Target, a type II toxin-antitoxin RelE/ParE family toxin from Streptomyces: MTYEIIWEPEALAQAERFAKEDPAGVRQVFTAVDHLADDPRPDGAFGSADVLRIHVGVYRVMYEISDQQVRVSVIHLGRVR

Starting binder, a nanobody (VHH) numbered sequentially along its chain: QVQLVESGGGLVQAGDSLRLSCAASGRESFFLSMGWFRQAPGKERERVASIDWLEKTTDYADSVKGRFTISRDNAKRTLYLQMNTLKPEDTAVYYCAASPSSIKTYWGQGTQVTVSS

The predicted pose of the binder on its target:
Amino acid sequence: MTYEIIWEPEALAQAERFAKEDPAGVRQVFTAVDHLADDPRPDGAFGSADVLRIHVGVYRVMYEISDQQVRVSVIHLGRVR
Amino acid sequence: QVQLVESGGGLVQAGDSLRLSCAASGRESFFLSMGWFRQAPGKERERVASIDWLEKTTDYADSVKGRFTISRDNAKRTLYLQMNTLKPEDTAVYYCAASPSSIKTYWGQGTQVTVSS
Repeated sequence: MTYEIIWEPEALAQAERFAKEDPAGVRQVFTAVDHLADDPRPDGAFGSADVLRIHVGVYRVMYEISDQQVRVSVIHLGRVR
Repeated sequence: QVQLVESGGGLVQAGDSLRLSCAASGRESFFLSMGWFRQAPGKERERVASIDWLEKTTDYADSVKGRFTISRDNAKRTLYLQMNTLKPEDTAVYYCAASPSSIKTYWGQGTQVTVSS
């Protein structure tokens, strides 16, 4: 089952801001997020059943899963440290 | 999940211009990259032009530089290709492509462009 990936506007704005200094690192974030389409609860994800976080390099990606709508929504992108 | 629909193709004469459009529909809210590809009979599909949102760059095949212009309208989720000074060598089926990342690409059904001498 393949989940649809939605980037919330705030998360996309955060990605754009980080990309000014670190385009390669942010590109890795987009790749990792796309993998969630086929595996929304990967090993290493942490949080609640429906709101999870993963680390990608120096970034933490926070996302929400709707199994009913078959959707992953990226709601926050932060820098760890 | 995402559908891409191309339009604007047709039969024109050498030296004419055409503008292709590609409308995206579906639940994906963002595409990291978008591009135009073409395939002539008996040839492999080749990239014509691409645009990268993250790096804010465009890229063109050498054969179309200076004649073709790619652009996108994010509000309408539409990709364009302005094709000027068309040549018979530009005859092909033109495909729109869009990717939310480096590992998944959505493709349109294609639109025929035919340039006669």

The site lay across two target helices, spanning roughly L12 to D38, and an adjoining strand from E4 to W7. It mixed nonpolar side chains such as L12, V26 and F30 with charged ones such as E16, R27 and D34. All structures and binding effects described here were computed rather than measured. Each candidate was made from the baseline, the best design up to that point. Both chains had an R27 and an F30, so their owners are named throughout.

The first candidate carried L32Y in CDR1, where the leucine rested against target F30. Predicted affinity after the edit was reduced, and the baseline stood. No reliable bound arrangement emerged, so the cause was uncertain, but a phenol ring may have been too bulky for the space.

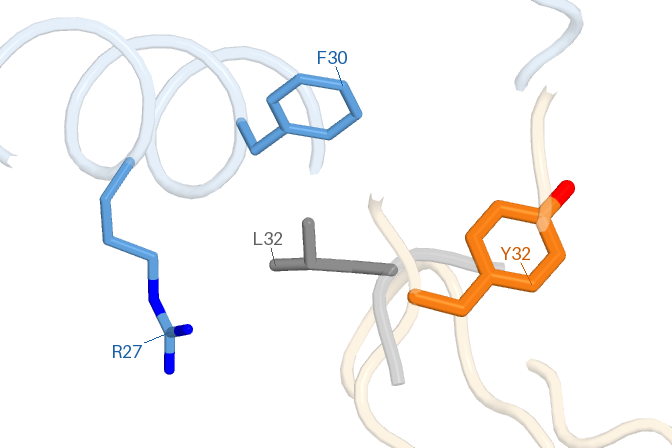
L32Y is shown near target R27 and F30, with the old side chain gray, the new one orange and target residues blue. Only one of the repeated predictions is pictured each time, with dashes for its possible hydrogen bonds; the text follows the consensus of the predictions, so the two can differ.

In CDR2, L54Q replaced a leucine that touched target A19, V26 and R27. Under this edit, modelled binding was worse, and leucine was retained. The complex could not be placed with confidence. A polar amide plausibly made a poor partner for this largely hydrocarbon patch.

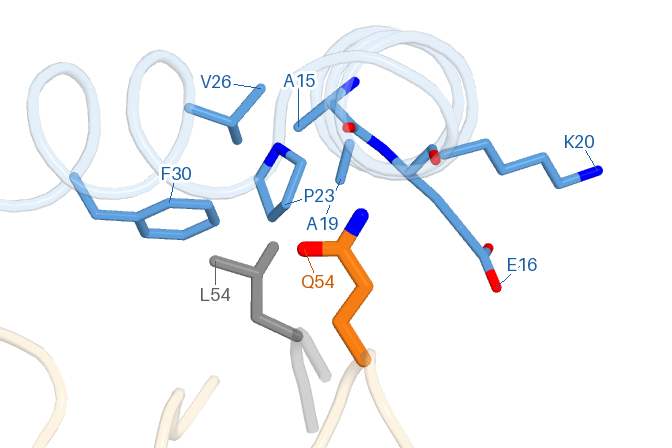
L54Q is laid onto the earlier design's pose, among target A15, E16, A19, K20, P23, V26 and F30.

S29N altered a CDR1 serine that hydrogen-bonded to the backbone of target W7. The predicted affinity class was improved, and the candidate became the baseline. Asparagine kept that bond and also touched target I6, while binder Q1 met target E4. The slightly larger polar side chain apparently covered more of the strand without giving up its anchor.

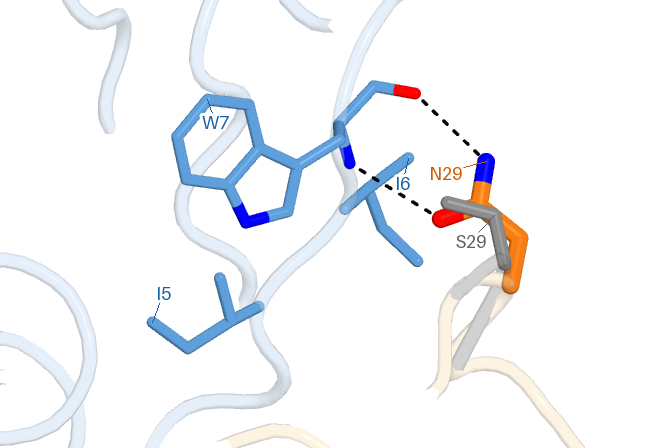
S29N is shown beside target I5, I6 and W7.

S101Q lengthened a CDR3 serine that lay against target D34 and hydrogen-bonded to it. Versus the baseline, the candidate was predicted to bind worse and was set aside. Its placement was uncertain. Glutamine can also donate hydrogen bonds, but its longer reach may not have suited so close a partner.

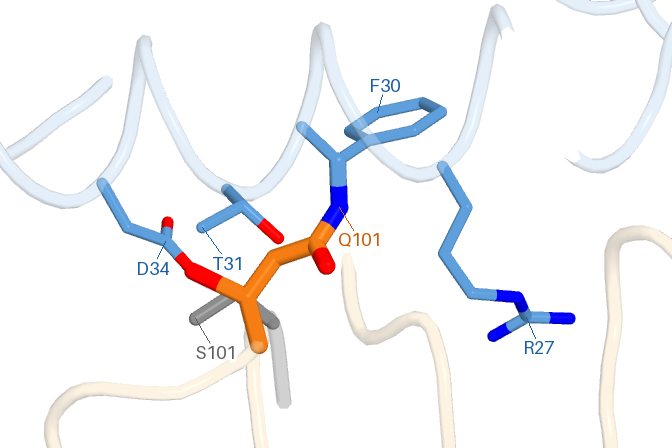
S101Q is shown with target R27, F30, T31 and D34.

Another change, L32F, was made to the CDR1 leucine facing target F30. The computed outcome was a decline in binding, and the edit was dropped. Again no dependable complex was obtained. Because phenylalanine lacks tyrosine's hydroxyl, the ring itself seemed the likelier difficulty in both cases.

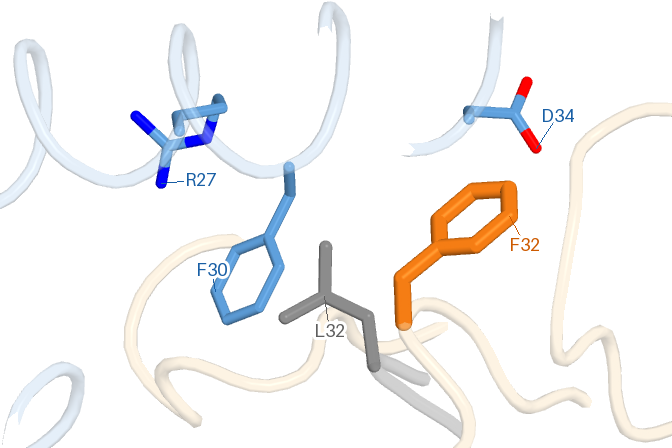
L32F is shown with target R27, F30 and D34.

K104R replaced a CDR3 lysine that only grazed target T2 and D34. Predicted affinity after the edit was greatly improved, and it was carried forward. Arginine settled against D34 and formed a salt bridge, probably helped by its broad guanidinium group, which pairs well with a carboxylate. Binder E28 also gained a hydrogen bond to the target I5 backbone and binder L54 reached target P23, although the Q1 contact disappeared.

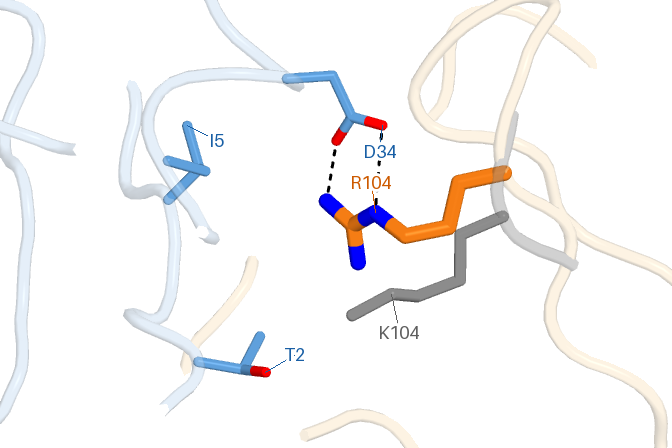
K104R is shown near target T2, I5 and D34.

R104L then exchanged that arginine, salt-bridged to target D34, for a neutral side chain. Under this edit, modelled binding was far worse, so arginine stayed. Leucine made no lasting contact, and the recent gains at binder E28 and L54 vanished. The position evidently needed a positive group able to engage the acid.

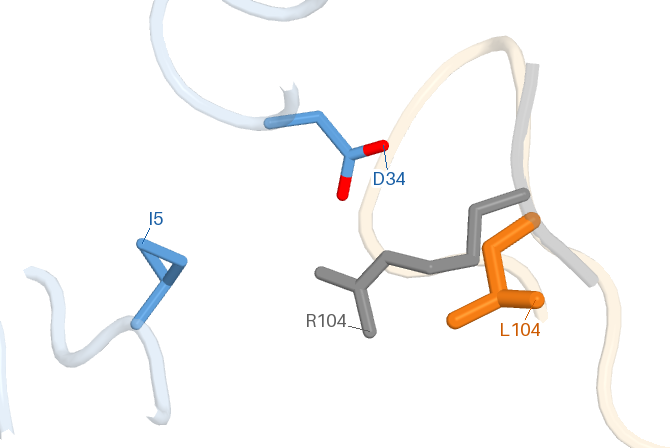
R104L is shown near target I5 and D34.

S101P put proline in place of the serine bonded to target D34. The predicted affinity class was severely compromised, and the baseline was kept. No trustworthy arrangement was found. Proline removes the hydroxyl and restricts the backbone, and either effect could have disturbed CDR3.

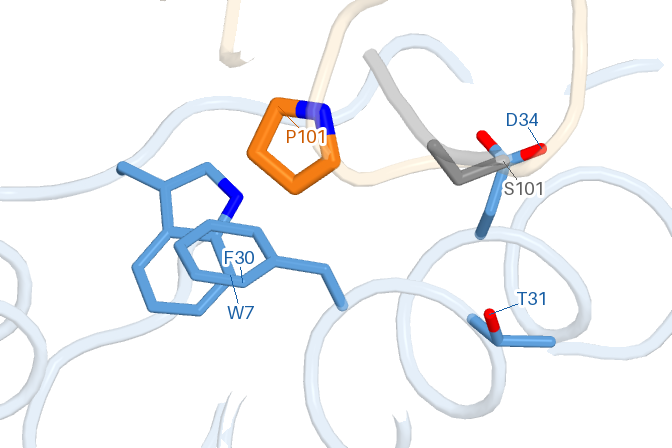
S101P is laid onto the earlier design's pose, with target W7, F30, T31 and D34.

L32I swapped the leucine touching target F30 for its isomer. Versus the baseline, this candidate was predicted to bind far better and took its place. Isoleucine still touched target F30, and binder R104 added a salt bridge to target D38. Binder F30 lost contact with target W7, and binder L54 with target A19 and P23. These shifts did not readily explain so large a gain, though a compact, β-branched side chain may have seated the loops better than leucine or either ring.

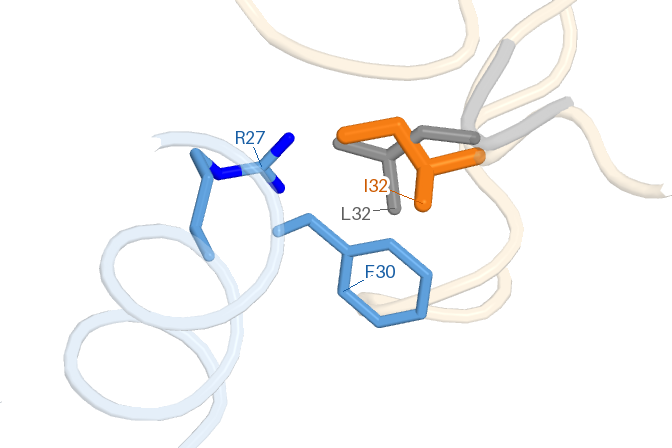
L32I is shown with target R27 and F30.

The next change, W53R, removed a CDR2 tryptophan lying across target A15, E16 and F30. The computed outcome was a decline, and tryptophan was retained. Arginine formed a salt bridge with E16, but binder K56 lost its own, and the bridge from R104 to target D38 also went. The edit seemingly traded one ion pair with E16 for another while surrendering a broad nonpolar contact.

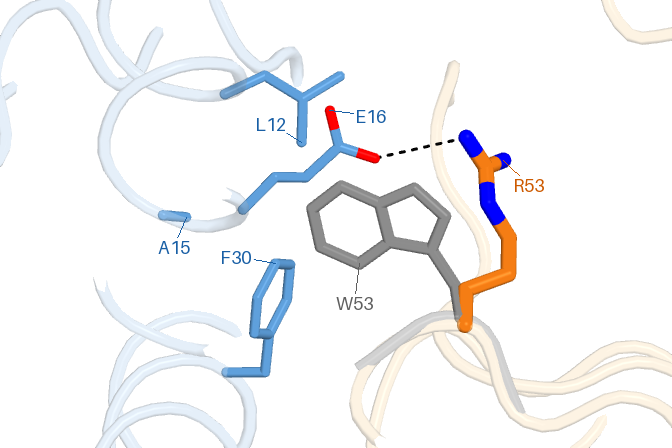
W53R is shown with target L12, A15, E16 and F30.

S102R enlarged a CDR3 serine that barely reached target R27 and T31. Predicted affinity after the edit was sharply reduced, and it was discarded. The new arginine lay against target R27, bringing two positive groups together. Binder L54 shifted from target F30 to A19, and R104 lost target D38. Repulsion and crowding were both plausible causes.

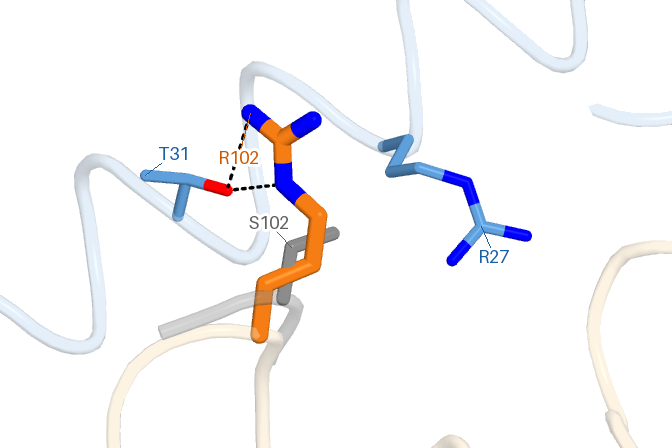
S102R is shown near target R27 and T31.

F30N replaced the binder's CDR1 phenylalanine, which contacted target L12 and F30. Under this edit, modelled binding was far worse, and the baseline held. Asparagine touched target W7 instead, while binder E28 and N29 lost side-chain contact with target I5 and I6, respectively. The ring had probably both covered a hydrophobic patch and steadied its loop along the strand.

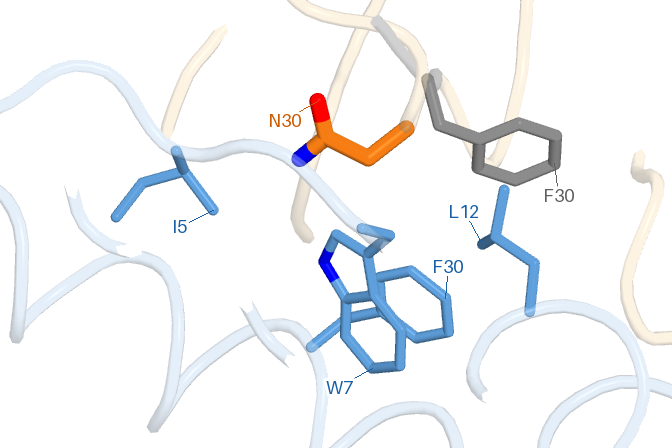
Binder F30N is shown among target I5, W7, L12 and F30.

K56I altered the CDR2 lysine that lay along target E16 and formed a salt bridge with it. The predicted affinity class was heavily compromised, so lysine remained. Isoleucine found no stable partner, and contacts from binder N29 to target I6 and from R104 to target D38 were lost. A short, uncharged side chain presumably could neither reach nor complement the glutamate.

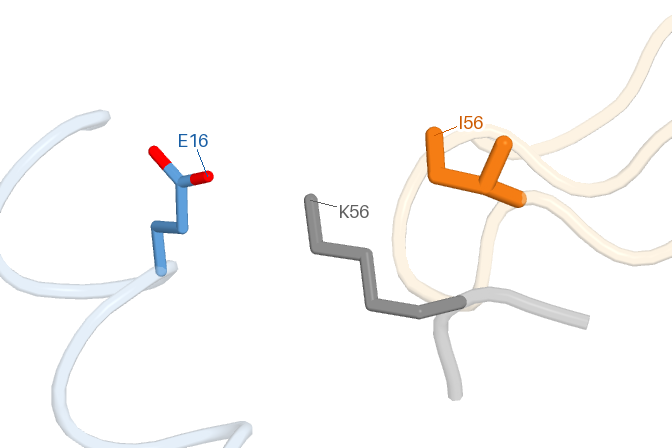
K56I is shown near target E16.

S101A removed only the hydroxyl from the serine bonded to target D34. Versus the baseline, the candidate was predicted to bind far worse and was not kept. Alanine touched target F30 and D34 but could not make the hydrogen bond; binder E28 also left target I5, and R104 lost target D38. Small size alone was therefore insufficient, which pointed to the hydroxyl as important.

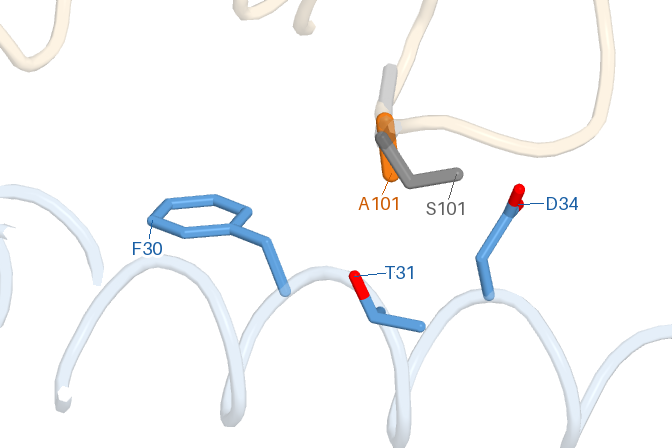
S101A is shown with target F30, T31 and D34.

A further change, L54I, was made to the CDR2 leucine, which by then touched target V26, R27 and F30. The computed outcome was an improvement, giving a new baseline. Isoleucine kept target V26 and R27 and exchanged F30 for P23, while binder E28 slipped off target I5. Unlike glutamine, it preserved the position's nonpolar character, and its branching may have fitted the start of this helix better.

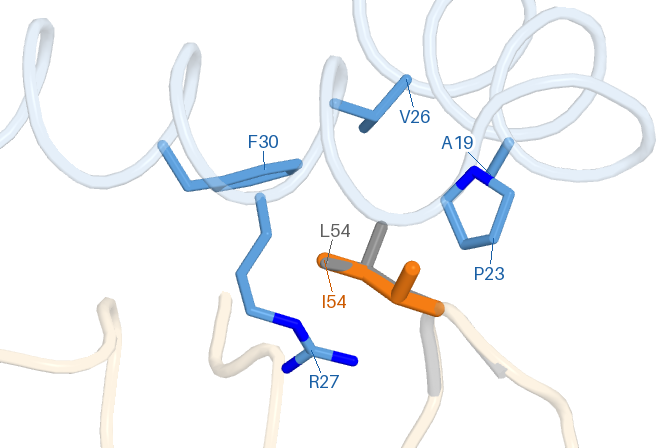
L54I is shown with target A19, P23, V26, R27 and F30.

I103E introduced an acid where a CDR3 isoleucine rested on target T31 and H35. Predicted affinity after the edit was essentially unchanged, and the baseline stood. Glutamate kept the T31 contact and hydrogen-bonded to H35. Binder R27 lost its salt bridge to target E4 but also moved away from the like charge of target R71. Gains and losses appeared to balance.

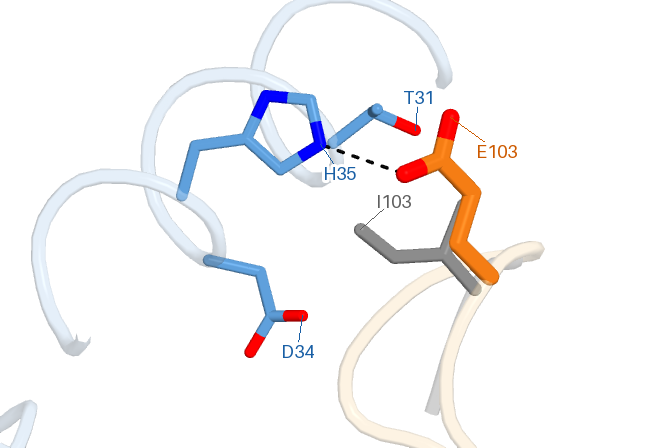
I103E is shown with target T31, D34 and H35.

E28Y replaced a CDR1 glutamate that sat near the like charge of target D34. Under this edit, modelled binding was better, and the candidate became the baseline. Tyrosine lay against target I5 and D34 and hydrogen-bonded to the latter, so a likely repulsion gave way to an attraction. Binder R27 and N29 both formed backbone-to-backbone hydrogen bonds with target I5, suggesting closer pairing with the strand. Binder R27 also touched target T2, while giving up its E4 salt bridge and its proximity to target R71.

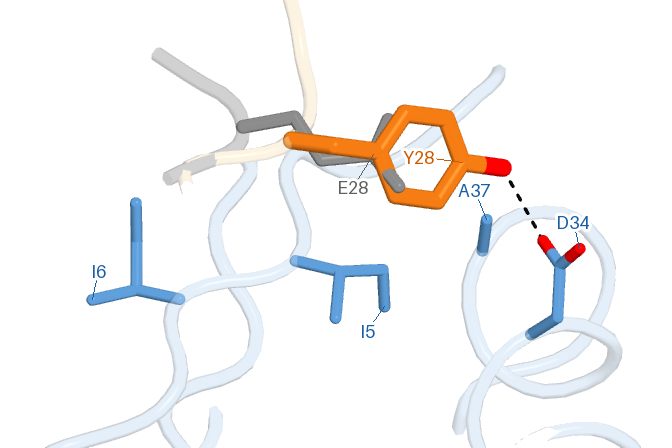
E28Y is shown with target I5, I6, D34 and A37.

S101R placed arginine where serine touched target F30 and hydrogen-bonded to target D34. The predicted affinity class was severely compromised, and serine was retained. Despite its complementary charge, arginine formed no bridge to D34 and only brushed target T31. Binder I103 lost target T31 and H35, and N29 lost its backbone bond to target I5. Together with the glutamine, proline and alanine results, this suggested a tight space that required a small hydrogen-bond donor.

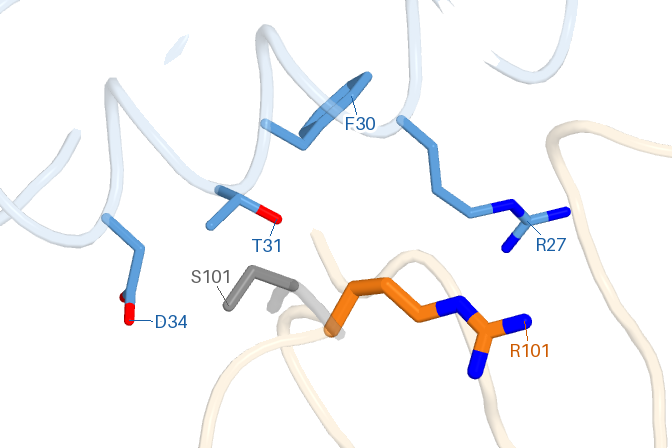
S101R is shown with target R27, F30, T31 and D34.

The best design overall carried E28Y/S29N/L32I/L54I/K104R. It was predicted to bind far better than the starting nanobody, with a confidently modelled interface.

Final sequence: QVQLVESGGGLVQAGDSLRLSCAASGRYNFFISMGWFRQAPGKERERVASIDWIEKTTDYADSVKGRFTISRDNAKRTLYLQMNTLKPEDTAVYYCAASPSSIRTYWGQGTQVTVSS

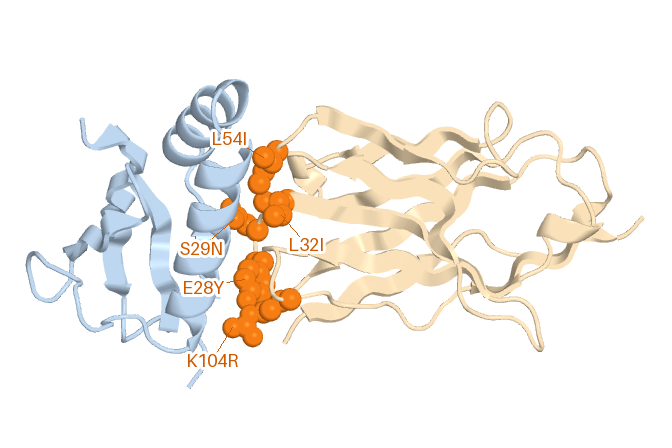
The final complex is shown with the target pale blue, the binder pale orange and side chains that differ from the start as orange spheres.

The predictions favored a nonpolar center surrounded by well-matched polar groups. In the center, binder F30 and W53 supplied aromatic surface and I32 a compact branched side chain around target F30, while I54 covered target P23 and V26. Along the target strand, binder R27 and N29 provided backbone pairing, with N29 also bonding to W7. Target D34 was best served by the hydroxyls of binder Y28 and S101 and by R104, which also reached target D38. Binder K56 complemented target E16, and binder D52 and E55 paired with target R27, although those two were never varied. Position 103 accepted either isoleucine or glutamate.

The predictions disfavored rings at binder position 32, polar replacements at 30, 53 and 54, loss of the positive charge at 56 or 104, and every substitute tried for S101. They also argued against like charges across the interface, whether an acid at 28 near target D34 or an arginine at 102 near target R27.